# Mutating a nanobody against lumazine synthase

The target was 6,7-dimethyl-8-ribityllumazine synthase from Methanobrevibacter smithii.

Target sequence: MAKYNIGAVVAEFNYDITQMMLGLAKEEAKSRDCEITQVVTVPGVFDMALAIKKLLEKDEIDAVITLGAVIEGATDHDQIVAQHASRKIADLSLEYEKPVALGISGPGMTRLDAHKRVDYGKRAVEAAIKMCDRLNEI

Starting nanobody, numbered sequentially along its chain: QVQLVESGGGLVQAGGSLRLSCAASGFTSSILAMAWFRRAPGKEREFVAAINWSDGRTFYTDSVKGRFTISRDHAKNTVSLQMNSLRPEDTAVYYCATVTDTTTDLYWGQGTRVTVSA

Co-folded model of the target and the binder:
Amino acid sequence: MAKYNIGAVVAEFNYDITQMMLGLAKEEAKSRDCEITQVVTVPGVFDMALAIKKLLEKDEIDAVITLGAVIEGATDHDQIVAQHASRKIADLSLEYEKPVALGISGPGMTRLDAHKRVDYGKRAVEAAIKMCDRLNEI
Amino acid sequence: QVQLVESGGGLVQAGGSLRLSCAASGFTSSILAMAWFRRAPGKEREFVAAINWSDGRTFYTDSVKGRFTISRDHAKNTVSLQMNSLRPEDTAVYYCATVTDTTTDLYWGQGTRVTVSA
Repeated sequence: MAKYNIGAVVAEFNYDITQMMLGLAKEEAKSRDCEITQVVTVPGVFDMALAIKKLLEKDEIDAVITLGAVIEGATDHDQIVAQHASRKIADLSLEYEKPVALGISGPGMTRLDAHKRVDYGKRAVEAAIKMCDRLNEI
Repeated sequence: QVQLVESGGGLVQAGGSLRLSCAASGFTSSILAMAWFRRAPGKEREFVAAINWSDGRTFYTDSVKGRFTISRDHAKNTVSLQMNSLRPEDTAVYYCATVTDTTTDLYWGQGTRVTVSA
């Protein structure tokens, strides 16, 4: 019996390395007596909000994590789009009262080394589980 | 059964070089990515480098960028890690890991020890 059931939304971009991120996330969830029970692959960051919403609607899902969302490009437009997507995702978390842990990085943020990108899965699961625990204490 | 076998570890002086190799065997499904992780004494396992199997894109942790190079050999199902300008802080057991297209669980090798002396 898993303590929390976690949904994962996985970006199609860099699919191979994102699957490794998902593998690390699964290991972390299991180490904390939790489980990633549903995985949805989406074409890009714009599509994540819809997938997150569908997962949050499910009573059996306690939290959602996102993996592999990277904004590639040098334009201010790409950065603005990333900010709007992040805001919408935060609004969904509030609407459904369930944690959504973001694994999003973009060109306007400090460039992260690969260790941080591959490790996003573990960190996202840690954050989601901690927040589930805190919400249950309220 | 599927196996990941690391080799090439050893003792080397600071500033020196080593080349690690990891051979994947027994896999019936397609390898998606391979990576190196390391565990220093008393620490958690940490990511070192990864390579997308299909397009060869590489990823490195900050502390090794510019010093380590990951590469792949499709024909041998082998990933290698060329480690240059080694530092005592690189001392660890190095593990190979892979993920395939039929499972999202990681497969791990048993590790090869690298010791960098001052």

All structures and binding effects described here were predicted by computation, not measured in a laboratory.

## Design 1: L32E

The starting nanobody served as the first reference, the design to beat. Its CDR1 residue L32 lay against target Y15, D16 and Q19. With L32E, predicted binding suffered greatly. No reliable pose emerged, plausibly because glutamate replaced hydrophobic packing with a negative charge beside target D16.

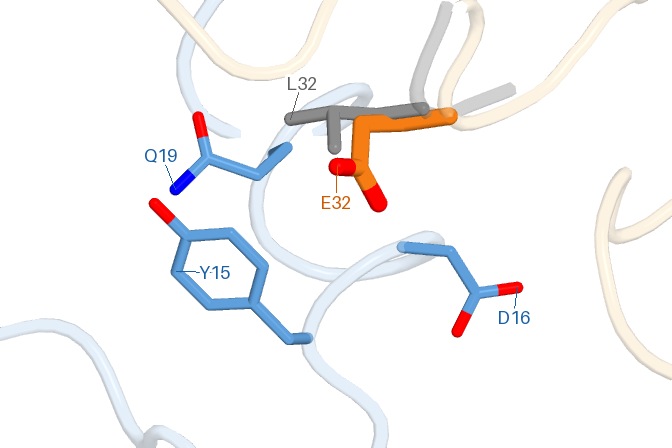
L32E beside target Y15, D16 and Q19, with the old side chain gray, the new one orange and target residues blue. Dashes in these pictures mark polar contacts in a single prediction; the text goes by what most predictions agree on, which may be fewer bonds.

## Design 2: A33T, N52R, V99T

Binder A33 and N52 touched target D16, while V99 contacted target Q19 and M20. In the A33T/N52R/V99T variant, modelled binding was weaker than in the reference. The pose was uncertain. Larger side chains may have crowded target D16, but no mutation could be singled out.

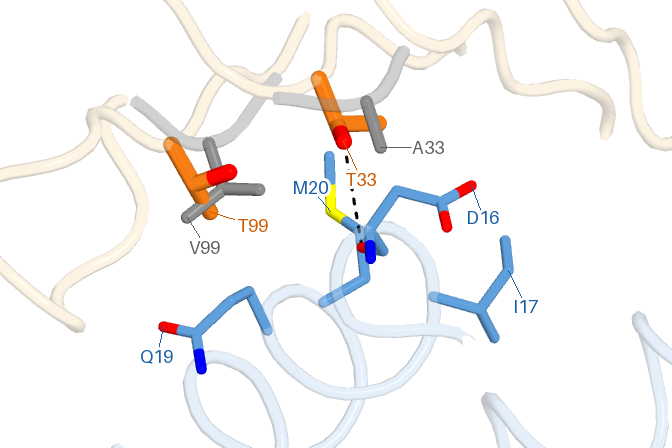
V99T and A33T with target D16, I17, Q19 and M20.

## Design 3: V99L, T100D, T104S

In CDR3, V99 touched target Q19 and M20, T100 had no stable partner, and T104 met target L22 and hydrogen-bonded to K26. After V99L, T100D and T104S, the binder was expected to bind about as before, so the reference stayed. The pose shifted, with L99 keeping valine's partners and S104 hydrogen-bonding to target Q19. These conservative replacements apparently offered comparable interactions.

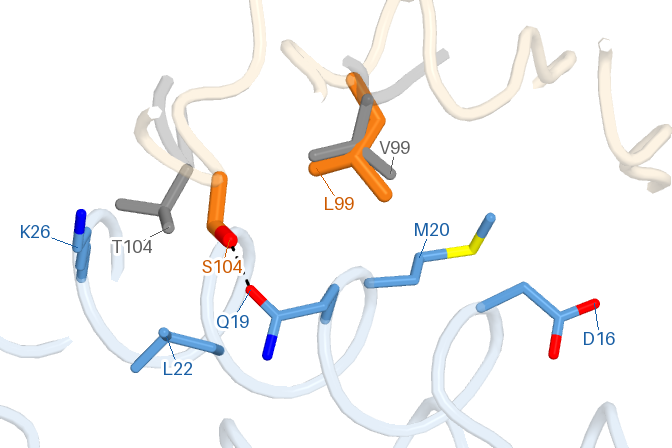
T104S and V99L with target D16, Q19, M20, L22 and K26.

## Design 4: A35W, T98M, D105Y

Binder A35 rested on target M20, T98 grazed the same methionine, and D105 grazed target K26. Benchmarked against the reference, the A35W/T98M/D105Y variant ranked far lower for predicted binding. It could not be placed reliably. Tryptophan may have overfilled alanine's space, although the other mutations could have contributed.

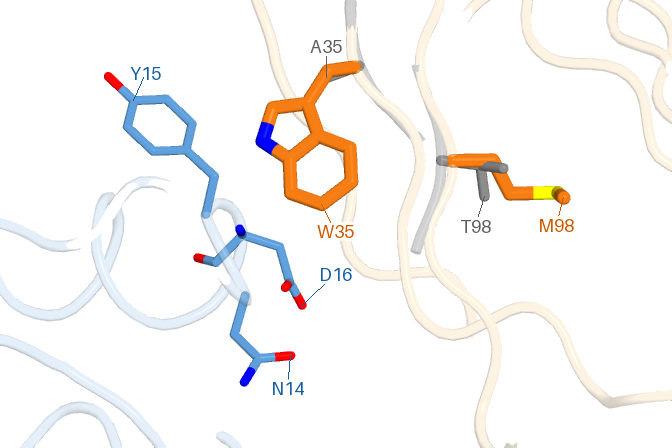
A35W and T98M with target N14, Y15 and D16, the old binder superimposed on the new pose.

## Design 5: T100D, T104A

Binder T100 lacked a steady contact, whereas T104 engaged target L22 and K26. With T100D and T104A, computed binding was essentially unaffected, and the reference stood. D100 brushed target Q19, and A104 kept only the contact with target L22. Threonine's hydrogen bond therefore seemed dispensable.

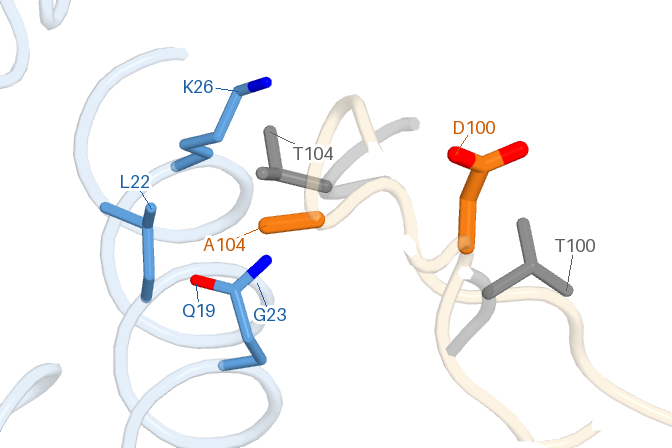
T104A and T100D with target Q19, L22, G23 and K26.

## Design 6: S29F, T102L, T104A

Of binder S29, T102 and T104, only the last had steady target partners, L22 and K26. In the S29F/T102L/T104A variant, predicted binding was probably weaker than in the reference. A104 formed a backbone hydrogen bond with target G23, but F29 and L102 found no partners. Binder V99 also lost its packing against target Q19 and M20, a possible cost.

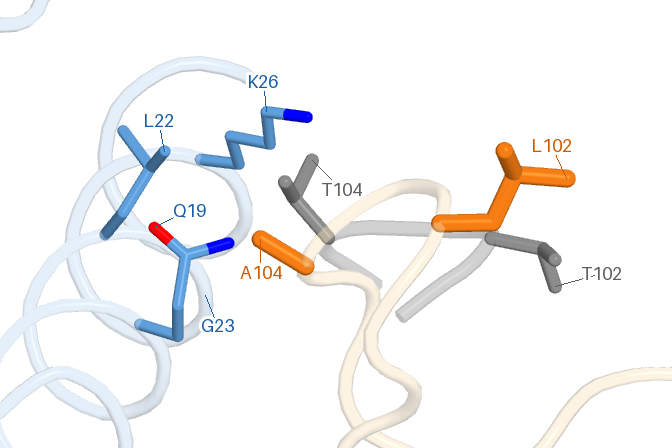
T104A and T102L with target Q19, L22, G23 and K26.

## Design 7: T98Y

T98, near the start of CDR3, lightly touched target M20. After T98Y, the binder was predicted to bind more loosely. No dependable pose was found, suggesting that the aromatic ring disturbed either the interface or the base of the loop.

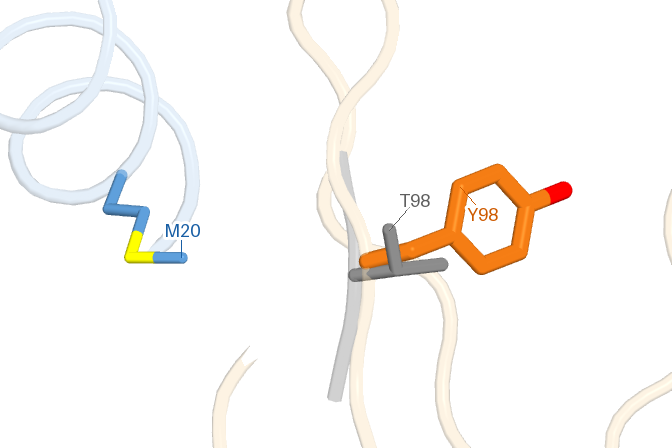
T98Y with target M20.

## Design 8: V99T, T104D, D105P

Binder V99 contacted target Q19 and M20, T104 met target L22 and K26, and D105 skimmed that lysine. Against the reference, the V99T/T104D/D105P variant ranked far lower for modelled binding. Its contacts were unresolved. Proline restricts the backbone and may have distorted CDR3, but its effect was not isolated.

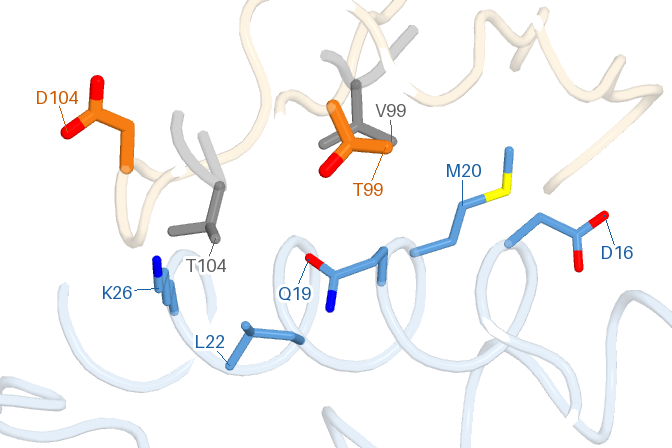
T104D and V99T with target D16, Q19, M20, L22 and K26.

## Design 9: A33R, T104W

Binder A33 sat against target D16, and T104 against target L22 and K26. With A33R and T104W, predicted binding suffered severely, and the pose was unreliable. Although arginine can pair with aspartate, either large side chain may simply have lacked room.

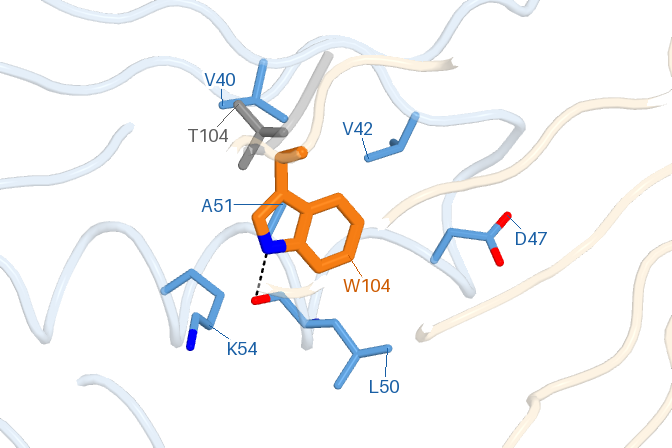
T104W with target V40, V42, D47, L50, A51 and K54, the old binder superimposed on the new pose.

## Design 10: A33T, D105S

Binder A33 contacted target D16, while D105 only just reached target K26. In the A33T/D105S variant, computed binding was weaker than in the reference, without a trustworthy pose. All three designs enlarging A33 had lost ground, suggesting a tight space, though each carried other mutations.

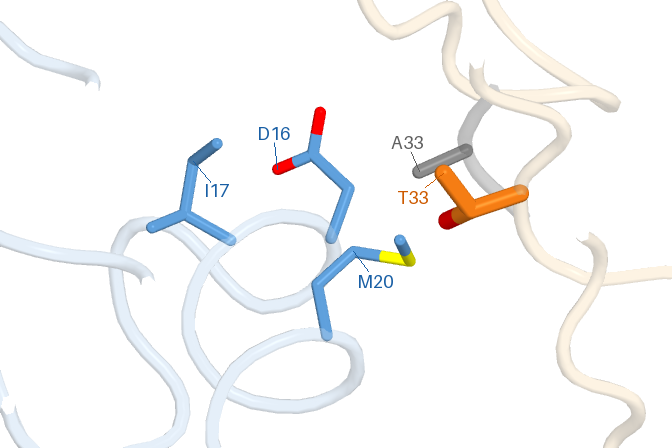
A33T with target D16, I17 and M20.

## Design 11: F59R

F59, in CDR2, lay against target I17, A114 and R117. After F59R, the binder was predicted to bind more tightly and became the reference. R59 retained the contact with target I17, binder F37 reached target V118, and binder N52 replaced S54 in hydrogen-bonding to target D16. The arginine sat near the like-charged target R117, so its own contacts did not readily explain the gain; the adjustments elsewhere may have mattered more.

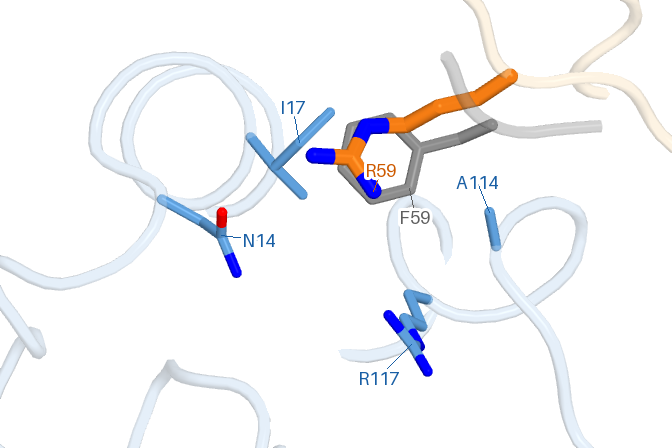
F59R with target N14, I17, A114 and R117.

## Design 12: N52H, R57Y, R59W

Binder N52 and R57 hydrogen-bonded to target D16 and N14, respectively, and R59 touched target I17. Compared with the new reference, the N52H/R57Y/R59W variant ranked far lower for predicted binding. No convincing pose remained. Three aromatic rings in CDR2 may have crowded this largely polar patch and disrupted its hydrogen bonds.

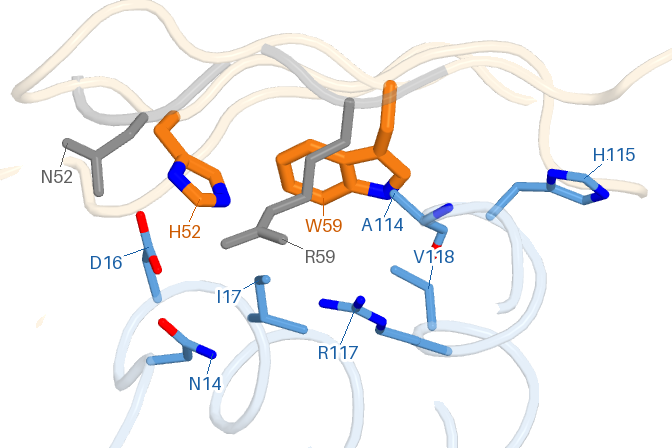
R59W and N52H with target residues including N14, D16, I17 and R117.

## Design 13: A35L

Binder A35 pressed against target M20. With A35L alone, modelled binding suffered greatly, and the binder's placement became uncertain. Leucine is chemically well suited to methionine, so size was the likely problem, consistent with the earlier design containing A35W.

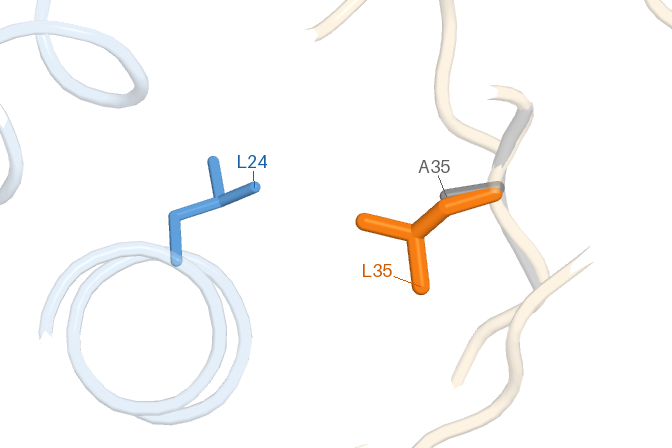
A35L with target L24, the old binder superimposed on the new pose.

## Design 14: D101R, T104A

Binder D101 had no lasting contact, while T104 still engaged target L22 and K26. In the D101R/T104A variant, predicted binding was stronger than in the reference, and both mutations were carried forward. R101 brushed target Y15 and Q19, while A104 touched target L22 and formed a backbone hydrogen bond with target G23. Earlier designs containing T104A had brought no gain, which pointed toward the charge reversal at 101, but their backgrounds differed.

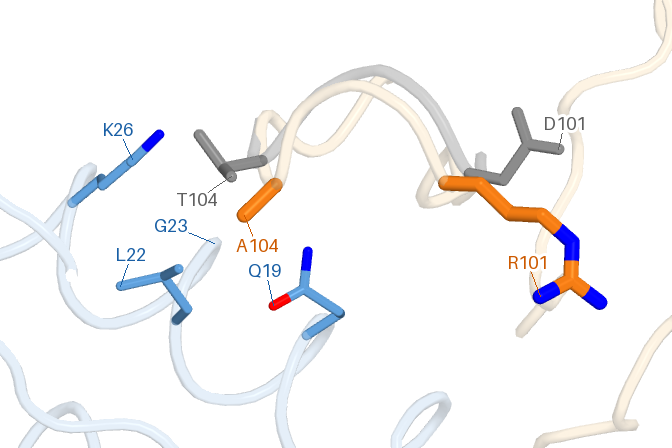
T104A and D101R with target Q19, L22, G23 and K26.

## Design 15: D55E, T100D, T102I

Binder D55 and T102 lacked stable partners, and T100 now grazed target Q19. After D55E, T100D and T102I, the binder was expected to bind more tightly and became the reference. E55 made no steady contact, and D100 and I102 only skimmed target Q19. However, that glutamine gained a backbone hydrogen bond from binder R101 and packing from A104, so the mutations may have acted indirectly by repositioning CDR3.

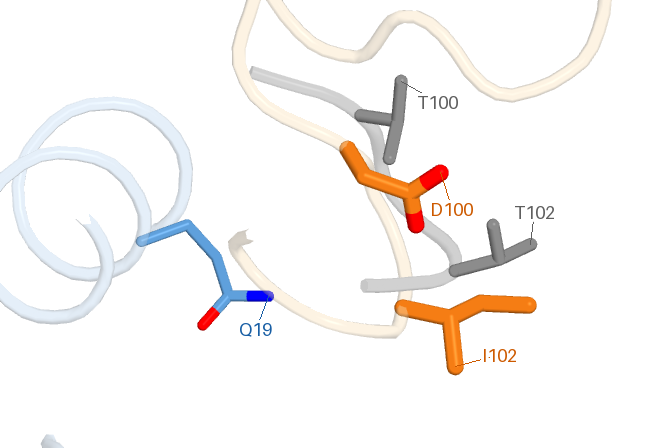
T100D and T102I with target Q19.

## Design 16: R57L, V99L, A104T

Binder R57 lightly touched target N14, V99 met target Q19 and M20, and A104 met target Q19 and L22. Benchmarked against the reference, the R57L/V99L/A104T variant ranked far lower for computed binding and lacked a reliable pose. L99 and T104 had each been tolerated earlier, casting suspicion on R57L, although the altered CDR3 might no longer have accommodated them.

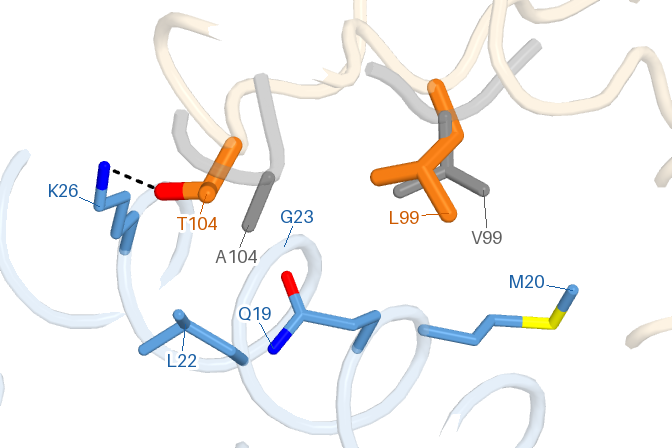
A104T and V99L with target Q19, M20, L22, G23 and K26.

## Design 17: R59N, V99Q, I102N

Binder R59 by now formed a salt bridge with target D16 and touched target I17 and H115. V99 contacted target Q19 and M20, and I102 grazed that glutamine. With R59N, V99Q and I102N, predicted binding improved, and all three were kept.

N59 still touched target I17, Q99 hydrogen-bonded to the backbone of target Q19, and N102 had no steady partner. Framework T61 and D62 gained hydrogen bonds to target D113, while binder L32 and A35 lost packing contacts. The new polar interactions may have outweighed those losses, but no single mutation could be credited.

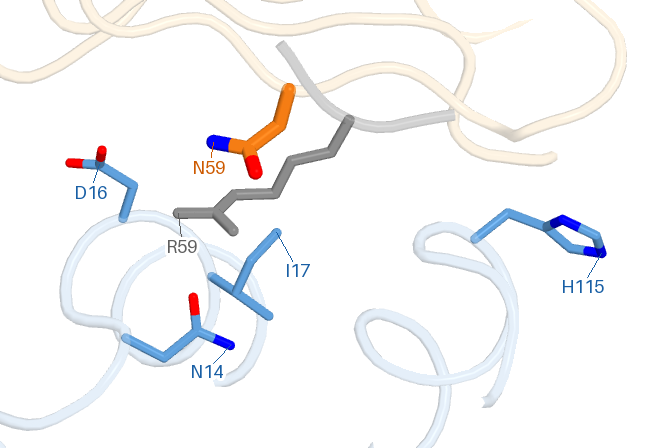
R59N with target N14, D16, I17 and H115.

## The resulting nanobody

Design 17 was the best overall, with a confidently modelled interface and far better predicted binding than the start. It carried D55E, F59N, V99Q, T100D, D101R, T102N and T104A.

Final sequence: QVQLVESGGGLVQAGGSLRLSCAASGFTSSILAMAWFRRAPGKEREFVAAINWSEGRTNYTDSVKGRFTISRDHAKNTVSLQMNSLRPEDTAVYYCATQDRNTADLYWGQGTRVTVSA

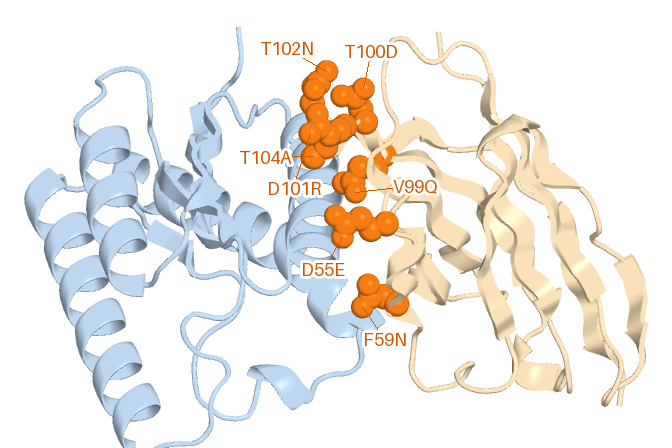
The final complex, with the target pale blue, the binder pale orange and side chains that differ from the start as orange spheres.

## What the target wanted from a binder

The predictions favored a hydrophobic center against the target's helices. Binder F37 and L106 covered target M20 and L24, while F47 covered target A114, H115 and V118. These binder residues were never mutated, so their importance was inferred from contacts alone.

Polar partners surrounded that center. Binder N52 and R57 engaged target D16, R45 and W108 engaged target E27, D105 paired with target K26, and T61 and D62 hydrogen-bonded to target D113. The best combination also placed a hydrogen-bonding glutamine at binder position 99 and a small alanine at 104. Position 59 did not need an aromatic ring, since arginine and asparagine both maintained contact with target I17.

The predictions most clearly disfavored a negative charge at binder position 32 and added bulk at 35 or 98. Combined mutations also argued against enlarging A33, replacing R57 with a hydrophobic residue or putting proline at 105. The favored binder kept its tight positions small and met the surrounding polar surface with hydrogen bonds and salt bridges.